Target, a bacterial major tropism determinant N-terminal domain-containing protein: MSEIKIRRRSRDLPITLSTATASATTIRMEDFAGGVVELGTMSTNATSLQMWGASTDTGPYRRVYKTDGSVADITLAPSTTDGRIYALPDEVFALQFLRVVSATTNSTGTVGIVTLKS

Starting nanobody (VHH): QVQLQESGGGLVQPGGSLRLSCAASGLLSGILARSWYRQAPGKERELVATTLYGTDQPQYADSVKGRFTISRDNAKNTVSLQMNSLKPEDTAVYYCNLVRKDGSKFLEYWGQGTQVTVSS

The predicted pose of the binder on its target:
């Protein structure tokens, strides 16, 4: 008789940021219900991360909105001296695929770590 | 420190193929990502492909998907970009990039670039 095991999965996924969805890292969201993104020090003009979602890994990708009609963005706390951890918006956990896009010019290729939890 | 050296660039006809390589040396602990970028004359640098450590899902710009393949040889600390079905719009200087984490800091390194020219 097999033992039933409850698996609490945690996955650390390096990502790259872009100002364009076409070049942003694709994050597979299946089987996860929560998560955070860690970013190191960033350009001081960084303001927000946009959440873009799709049903396939190639898209099309569409901007994620909350039920109140506002964007499901992460507001960044600009820092030149410290890394920061931000909660992913609840809305992204219904997605099959996510791309995280920086609103900030010249942030292309900034690396972060997304941690997803089941 | 990390040093990156690109190789494999050159002149090729449309429809041809090239394979770029990027060897890394130095302090290679905590690597998060190895990437290829390109910059064409008069354009901003753009991300082409990324291999992320901790996943086996390479990332590609839409303009190169299906034609370019990024691969990684961890034993040689080398990342490669196989470029097939090359087009004149792929003409650019190609740069390899490495990001590693050292404590709380993300550290980024660049190669010097290798020219790819696609011309009839």
């Amino acid at each position: 008789m097999s033992e039933i095991k409850i698996r609490r999965r945690s996955r650390d996924l390096p990502i790259t940021l872009s100002t364009a969805t076409a070049s942003a890292t694709t994050i597979r969201m299946e089987d996860f219900a929560g998560g955070v993104v860690e970013l190191g020090t960033m350009s001081t003009n960084a303001t927000s991360l946009q959440m873009w979602g799709a049903s396939t890994d190639t898209g099309p990708y569409r901007r994620v909105y909350k039920t109140d009609g506002s964007v499901a963005d992460i507001t960044l706390a600009p820092s030149t001296t410290d890394g920061r951890i931000y909660a992913l918006p609840d809305e992204v956990f219904a997605l099959q695929f996510l791309r995280v896009v920086s609103a900030t010019t010249n942030s292309t290729g900034t690396v972060g770590i997304v941690t997803l939890k089941s | 420190q990390v040093q990156l050296q690109e190789s494999g660039g050159g002149l090729v006809q449309p429809g041809g193929s090239l394979r770029l390589s990027c060897a890394a040396s130095g302090l290679l602990s905590g690597i998060l990502a190895r990437s290829w970028y390109r910059q064409a004359p008069g354009k901003e640098r753009e991300l082409v492909a990324t291999t992320l450590y901790g996943t086996d899902q390479p990332q590609y710009a839409d303009s190169v998907k299906g034609r370019f393949t990024i691969s990684r040889d961890n034993a040689k600390n080398t990342v490669s970009l196989q470029m097939n079905s090359l087009k004149p719009e792929d003409t650019a200087v190609y740069y390899c990039n490495l990001v590693r984490k050292d404590g709380s800091k993300f550290l980024e390194y660049w190669g010097q670039g290798t020219q790819v020219t696609v011309s009839s």

The site combines a largely nonpolar strand surface (target Pro14, Ile15, Leu39, Val111, Gly112 and Ile113) with threonine-rich edges and the acidic Glu38. Initially, binder Leu32, Ala33 and Val99 gather around Val111, while Leu52 in CDR2 covers Pro14 to Thr16 and Thr25. From CDR3, Phe106 lies across Leu39, Gly40, Gly112 and Ile113, and Lys101 pairs with Glu38.

Numbering is sequential along each chain, and all mutations are in the binder. Every structure and binding effect described here is predicted by computation rather than measured.

Trial 1 combines Y53F and P58L, and the modelled interaction gets stronger. Residue 53 only grazes target Pro14, with or without its hydroxyl, and residue 58 makes no lasting contact. However, binder Gln57 now rests on target Thr26 and hydrogen-bonds to its backbone, suggesting that CDR2 settles differently. Both mutations enter the running best.

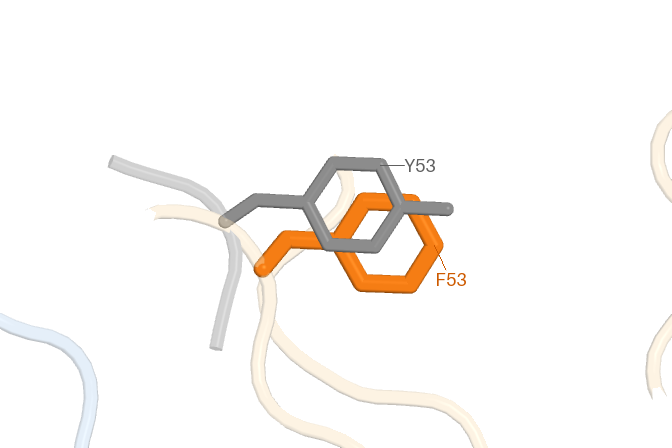
Y53F, with no target residue near enough to draw; close-ups show old side chains in gray, new ones in orange and target residues in blue. Each close-up shows one of several predicted models, with close polar atoms joined by dashes; only those that persist from model to model count as bonds in the text.

Trial 2 introduces T50G, K101A and S104A, which greatly weaken the modelled interaction. No reliable pose emerges. The mutations remove side chains that lay against target Thr16 (Thr50), formed the Glu38 salt bridge (Lys101) and brushed Glu38 (Ser104), and their effects cannot be separated.

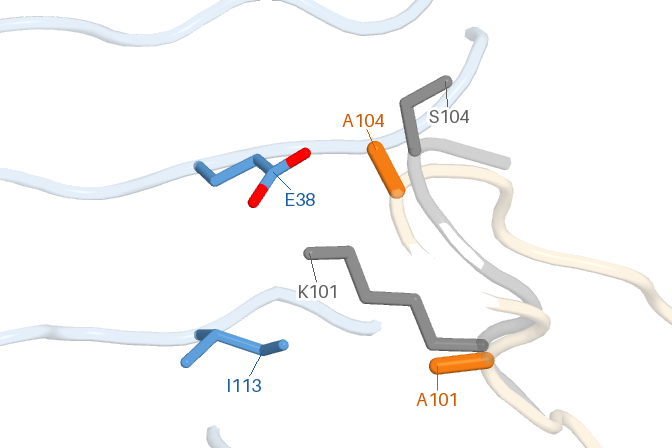
S104A and K101A with target Glu38 and Ile113.

In trial 3, L52F and F53K make the modelled interaction much weaker. Leu52 reached target Pro14, Ile15, Thr16 and Thr25, whereas Phe52 keeps only Pro14, and Lys53 finds no stable partner. The binder shifts, and new salt bridges from its Asp62 and Lys65 to target Arg99 and Asp57 apparently cannot offset the lost packing.

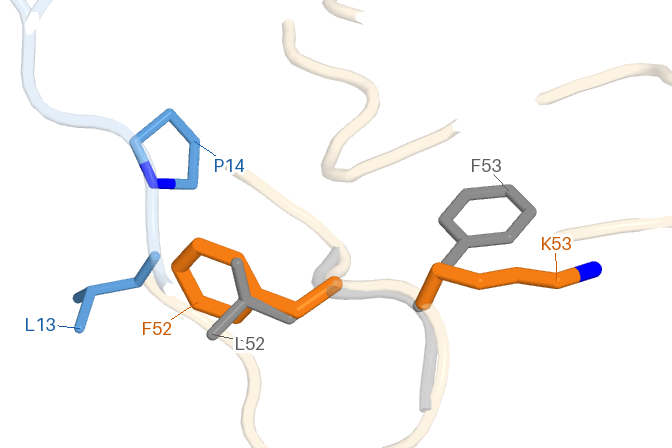
L52F and F53K with target Leu13 and Pro14.

Trial 4 tests A33D alone, and the modelled interaction weakens sharply. Asp33 retains the contact with target Val111 and adds a hydrogen bond to Thr16. Stripping water from a carboxylate beside a nonpolar valine probably costs more than that bond returns.

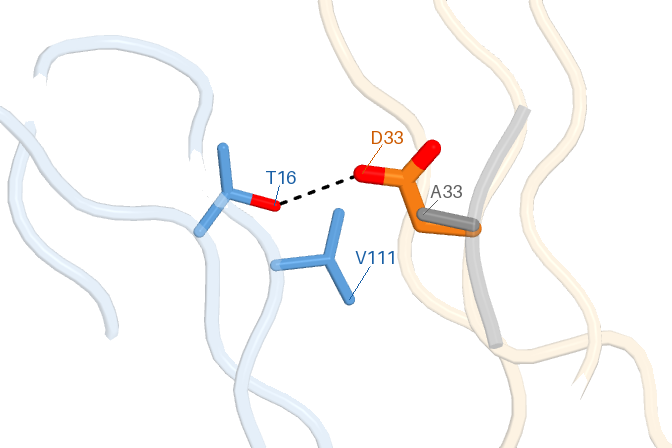
A33D with target Thr16 and Val111.

With L32P, V99P and S104D in trial 5, the modelled interaction is far weaker and the binder cannot be placed reliably. Leu32 and Val99 both covered target Val111. Prolines may distort their backbone, while Asp104 could bring a like charge near target Glu38.

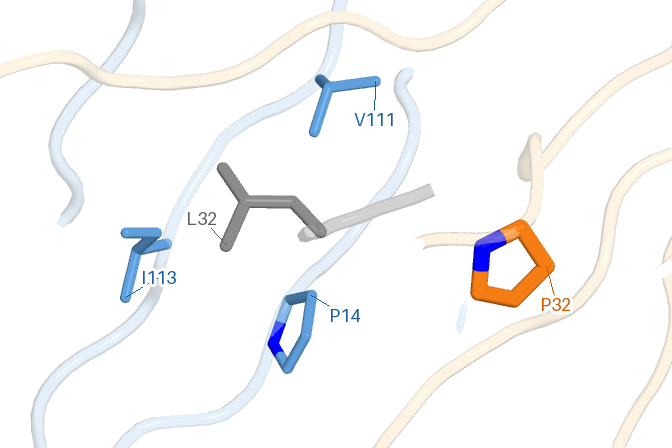
L32P with target Pro14, Val111 and Ile113.

Trial 6 pairs L32F with F53Y, giving a much weaker modelled interaction. The binder adopts another pose, in which Phe32 keeps target Ile113 but loses Val111, and Tyr53 leaves Pro14. Since the starting design accommodated Tyr53, the bulkier ring at 32 is the likelier cause, though it is not isolated.

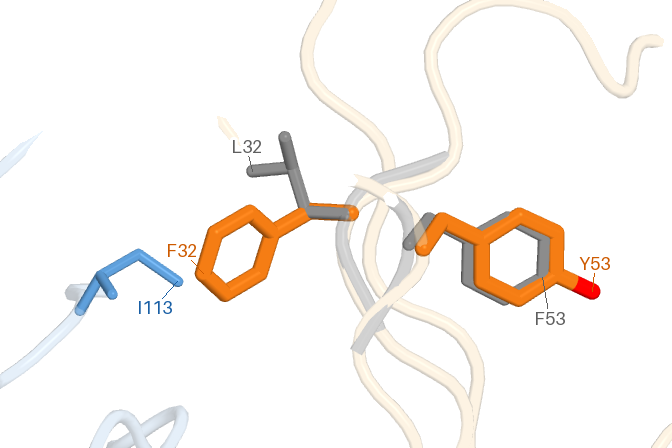
L32F and F53Y with target Ile113.

In trial 7, Q59S strengthens the modelled interaction. Gln59 skimmed target Thr16, Ser23, Ala24 and Thr25, while serine skims only Thr16 and Ser23. A shorter polar side chain may fit more easily against this loop, although no new contact explains the gain. Ser59 joins the running best.

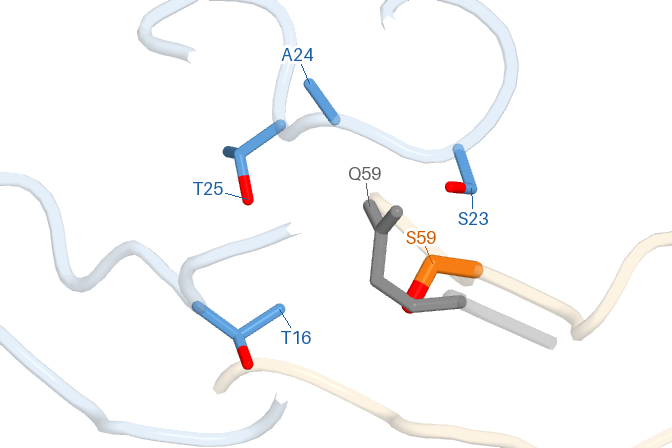
Q59S with target Thr16, Ser23, Ala24 and Thr25.

Trial 8 makes S29D and T55A, and the modelled interaction becomes far weaker. Neither original residue had a persistent target contact. Ala55 now meets target Leu13, but the binder moves, separating its Ala33, Leu47 and Gln57 from target Val111, Thr108 and Thr26, respectively.

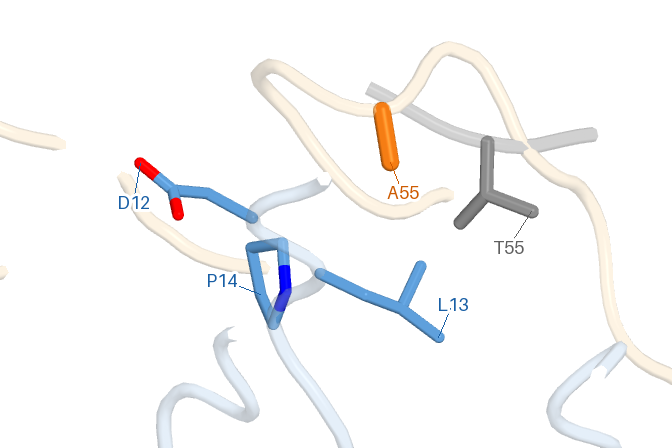
T55A with target Asp12, Leu13 and Pro14.

L52F and F106T, in trial 9, leave the modelled interaction much weaker. In a shifted pose, Phe52 covers target Pro14 to Thr16 but not Thr25. Phe106 spanned target Glu38 to Gly40, Gly112 and Ile113, whereas Thr106 keeps only Gly40 and adds a backbone hydrogen bond to Thr41. Losing the broad ring is the more plausible cause.

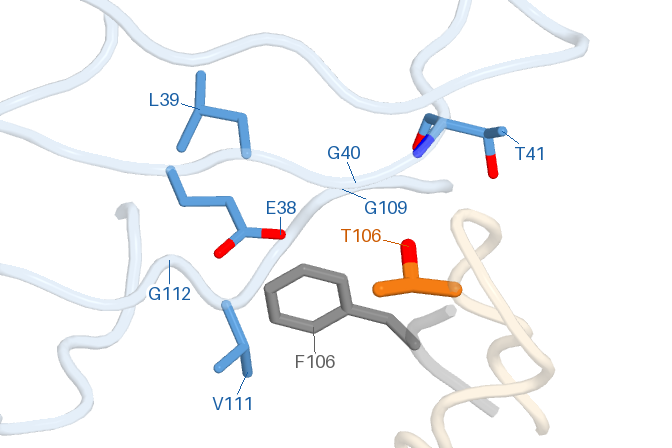
F106T with target Glu38 to Thr41, Gly109, Val111 and Gly112.

Trial 10 brings together L52V, S59G and F106I, and the modelled interaction is greatly weakened, with no dependable pose. Valine and isoleucine preserve nonpolar character, but may be too small for the patches around target Pro14 and Gly112. Gly59 could also loosen the binder backbone.

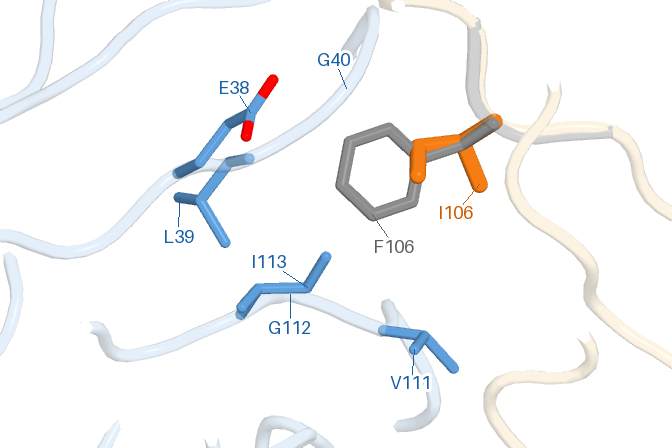
F106I with target Glu38 to Gly40 and Val111 to Ile113.

Trial 11 applies T55A alone, and the modelled interaction gets far weaker. Ala55 just reaches target Asp12, while the displaced binder loses packing on Val111, Thr108 and Ile15 despite gaining a salt bridge to Arg99. Thr55 had no regular target partner, so its role may be to support the shape of CDR2.

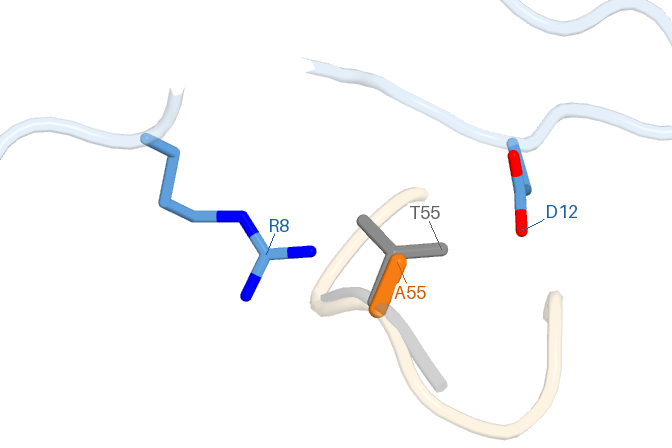
T55A with target Arg8 and Asp12.

For T50K, S59N and F106V in trial 12, the modelled interaction is much weaker and the pose is unresolved. A long, charged lysine may crowd target Thr16, which Thr50 touched and Ser59 grazed. Valine also offers far less surface than Phe106, but no single cause can be assigned.

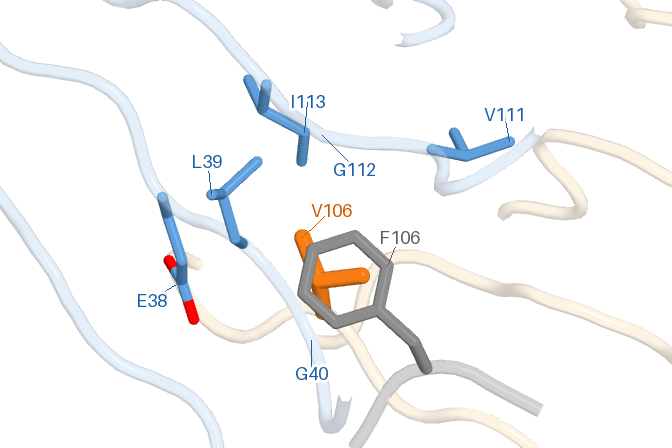
F106V with target Glu38 to Gly40 and Val111 to Ile113.

In trial 13, F106M by itself greatly weakens the modelled interaction and leaves no trustworthy pose. Methionine is sizeable and nonpolar, but flexible. Target Gly40 and Gly112 lack side chains, exposing a surface that probably suits a rigid, flat ring, consistent with the threonine, isoleucine and valine variants.

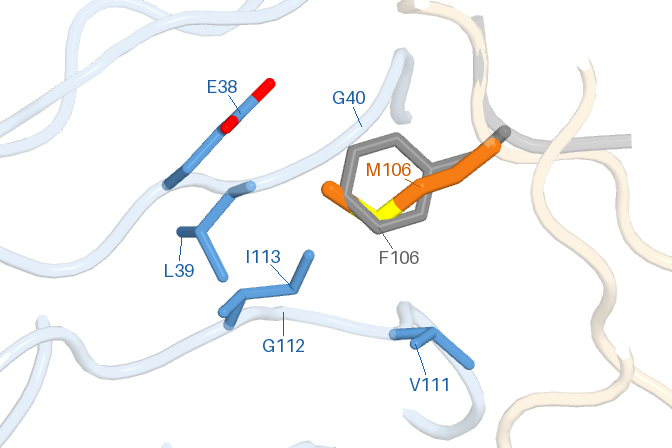
F106M with target Glu38 to Gly40 and Val111 to Ile113.

Trial 14 combines T55K, V99P and K101L, producing a far weaker modelled interaction. Pro99 still meets target Val111 and Leu101 meets Ile113, but the Glu38 salt bridge is gone and Lys55 has no lasting partner. As the binder shifts, its Leu52 leaves Pro14 and Ile15. New hydrogen bonds from binder Glu44 to target Ser43 and Thr44 evidently do not compensate.

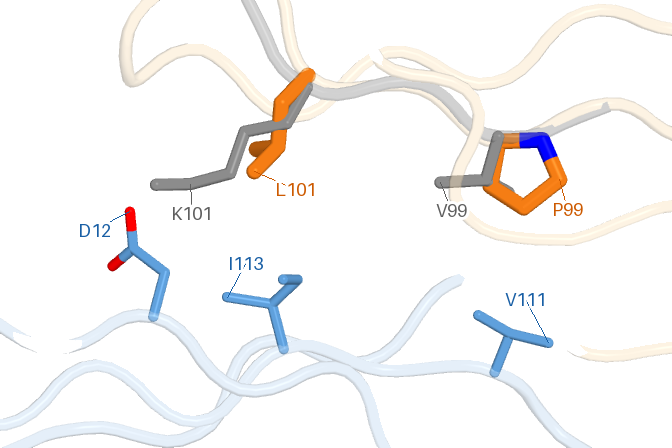
K101L and V99P with target Asp12, Val111 and Ile113.

Trial 15 makes Q57S, and the modelled interaction gets weaker. Gln57 lay against target Thr26 and hydrogen-bonded to its backbone, but serine only brushes Thr25. Binder Phe106 also loses target Leu39. Glutamine's reach appears to matter here.

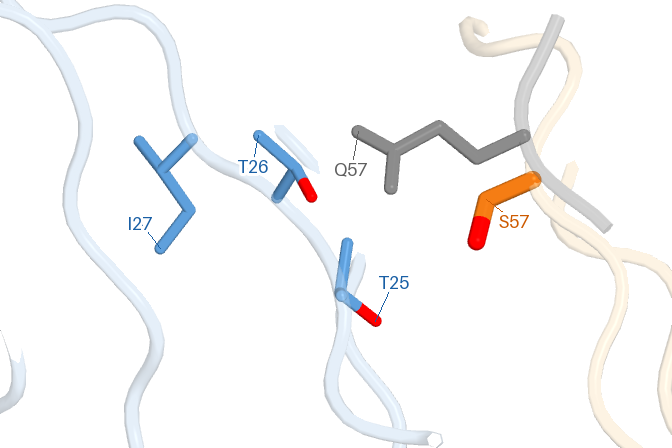
Q57S with target Thr25, Thr26 and Ile27.

With S29D alone in trial 16, the modelled interaction weakens. Neither serine nor aspartate engages the target steadily. Binder Glu108 gains hydrogen bonds to target Gly109 and Thr110, while binder Leu47 loses target Thr108. These changes do not clearly explain the result.

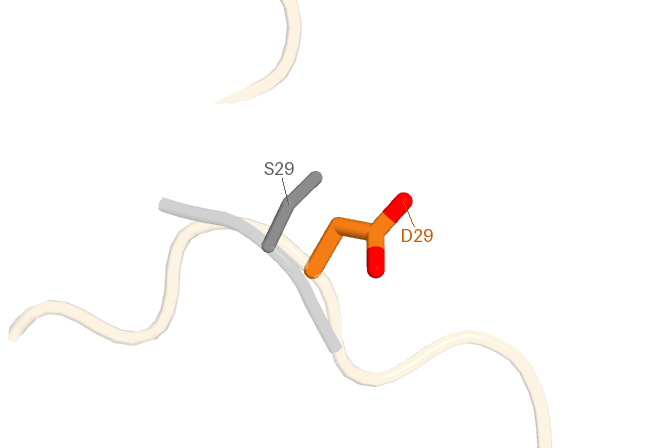
S29D, with no target residue near enough to draw.

Trial 17 introduces L32I, L52V and Q57R, and the modelled interaction weakens greatly. In a different pose, Ile32 retains target Ile113 but loses Pro14 and Val111. Val52 moves from the Pro14 patch to Asp12, and Arg57 sits on Ser10 instead of bonding to Thr26. Even conservative nonpolar swaps may change the fit, though the arginine could also be responsible.

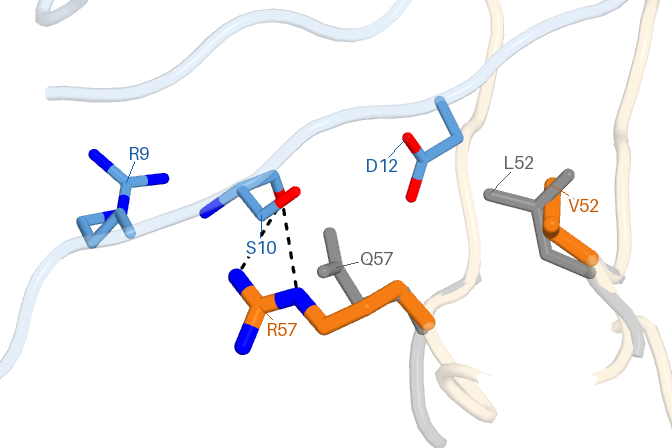
Q57R and L52V with target Arg9, Ser10 and Asp12.

In trial 18, S35T, L52F and F53W make the modelled interaction stronger. Phe52 covers target Pro14, Ile15 and Thr25, as leucine did, and adds Thr16. Thr35 newly grazes Thr16, and Trp53 stays in light contact with Pro14. The binder shifts so that its Leu47, Ser59 and Ala61 rest on target Thr16, Thr25 and Ser23, while Ala33 leaves Val111 and packing on Thr108 and Thr26 is lost. L52F also appeared in trials 3 and 9, so any benefit probably depends on the accompanying residues. All three mutations are retained.

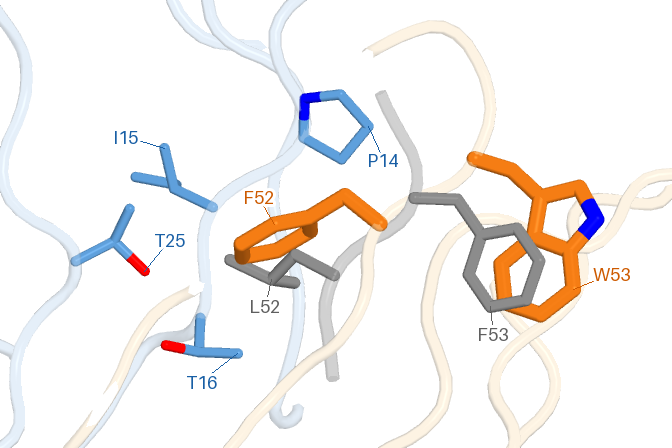
L52F and F53W with target Pro14, Ile15, Thr16 and Thr25.

The best design overall carries S35T, L52F, Y53W, P58L and Q59S. Its interface is confidently predicted, and its modelled interaction is far stronger than that of the starting nanobody.

Final sequence: QVQLQESGGGLVQPGGSLRLSCAASGLLSGILARTWYRQAPGKERELVATTFWGTDQLSYADSVKGRFTISRDNAKNTVSLQMNSLKPEDTAVYYCNLVRKDGSKFLEYWGQGTQVTVSS

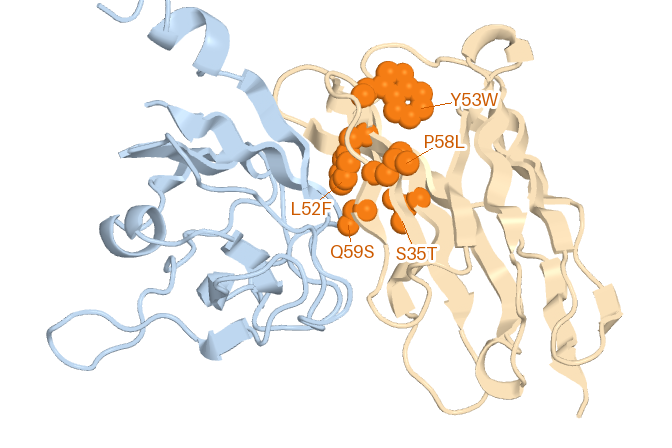
The final complex, with the target in pale blue, the binder in pale orange and side chains that differ from the start as orange spheres.

Against this target, the predictions favor close nonpolar coverage of the strands. Binder position 106 calls for a flat ring over target Gly40 and Gly112, and none of the nonaromatic replacements tried serves. Binder Leu32 and Val99 cover target Val111, with Leu32 also reaching Ile113. Position 52 suits a large nonpolar side chain over Pro14 and Ile15, with phenylalanine favored in the company of Thr35 and Trp53, while Thr50 rests on target Thr16.

Around these patches, the predictions favor a glutamine at 57 long enough to reach the target Thr26 backbone, a small serine at 59, and Lys101 opposite target Glu38, although that lysine is never changed alone. Binder Glu108 bonds to target Thr110, and binder Asp62 and Lys65 pair with target Arg99 and Asp57, but such peripheral bonds also occur in variants predicted to be weaker. Changes to avoid include aspartate at 33 or 29 and alanine in place of Thr55, along with combinations that put proline at 32 or 99 or valine at 52.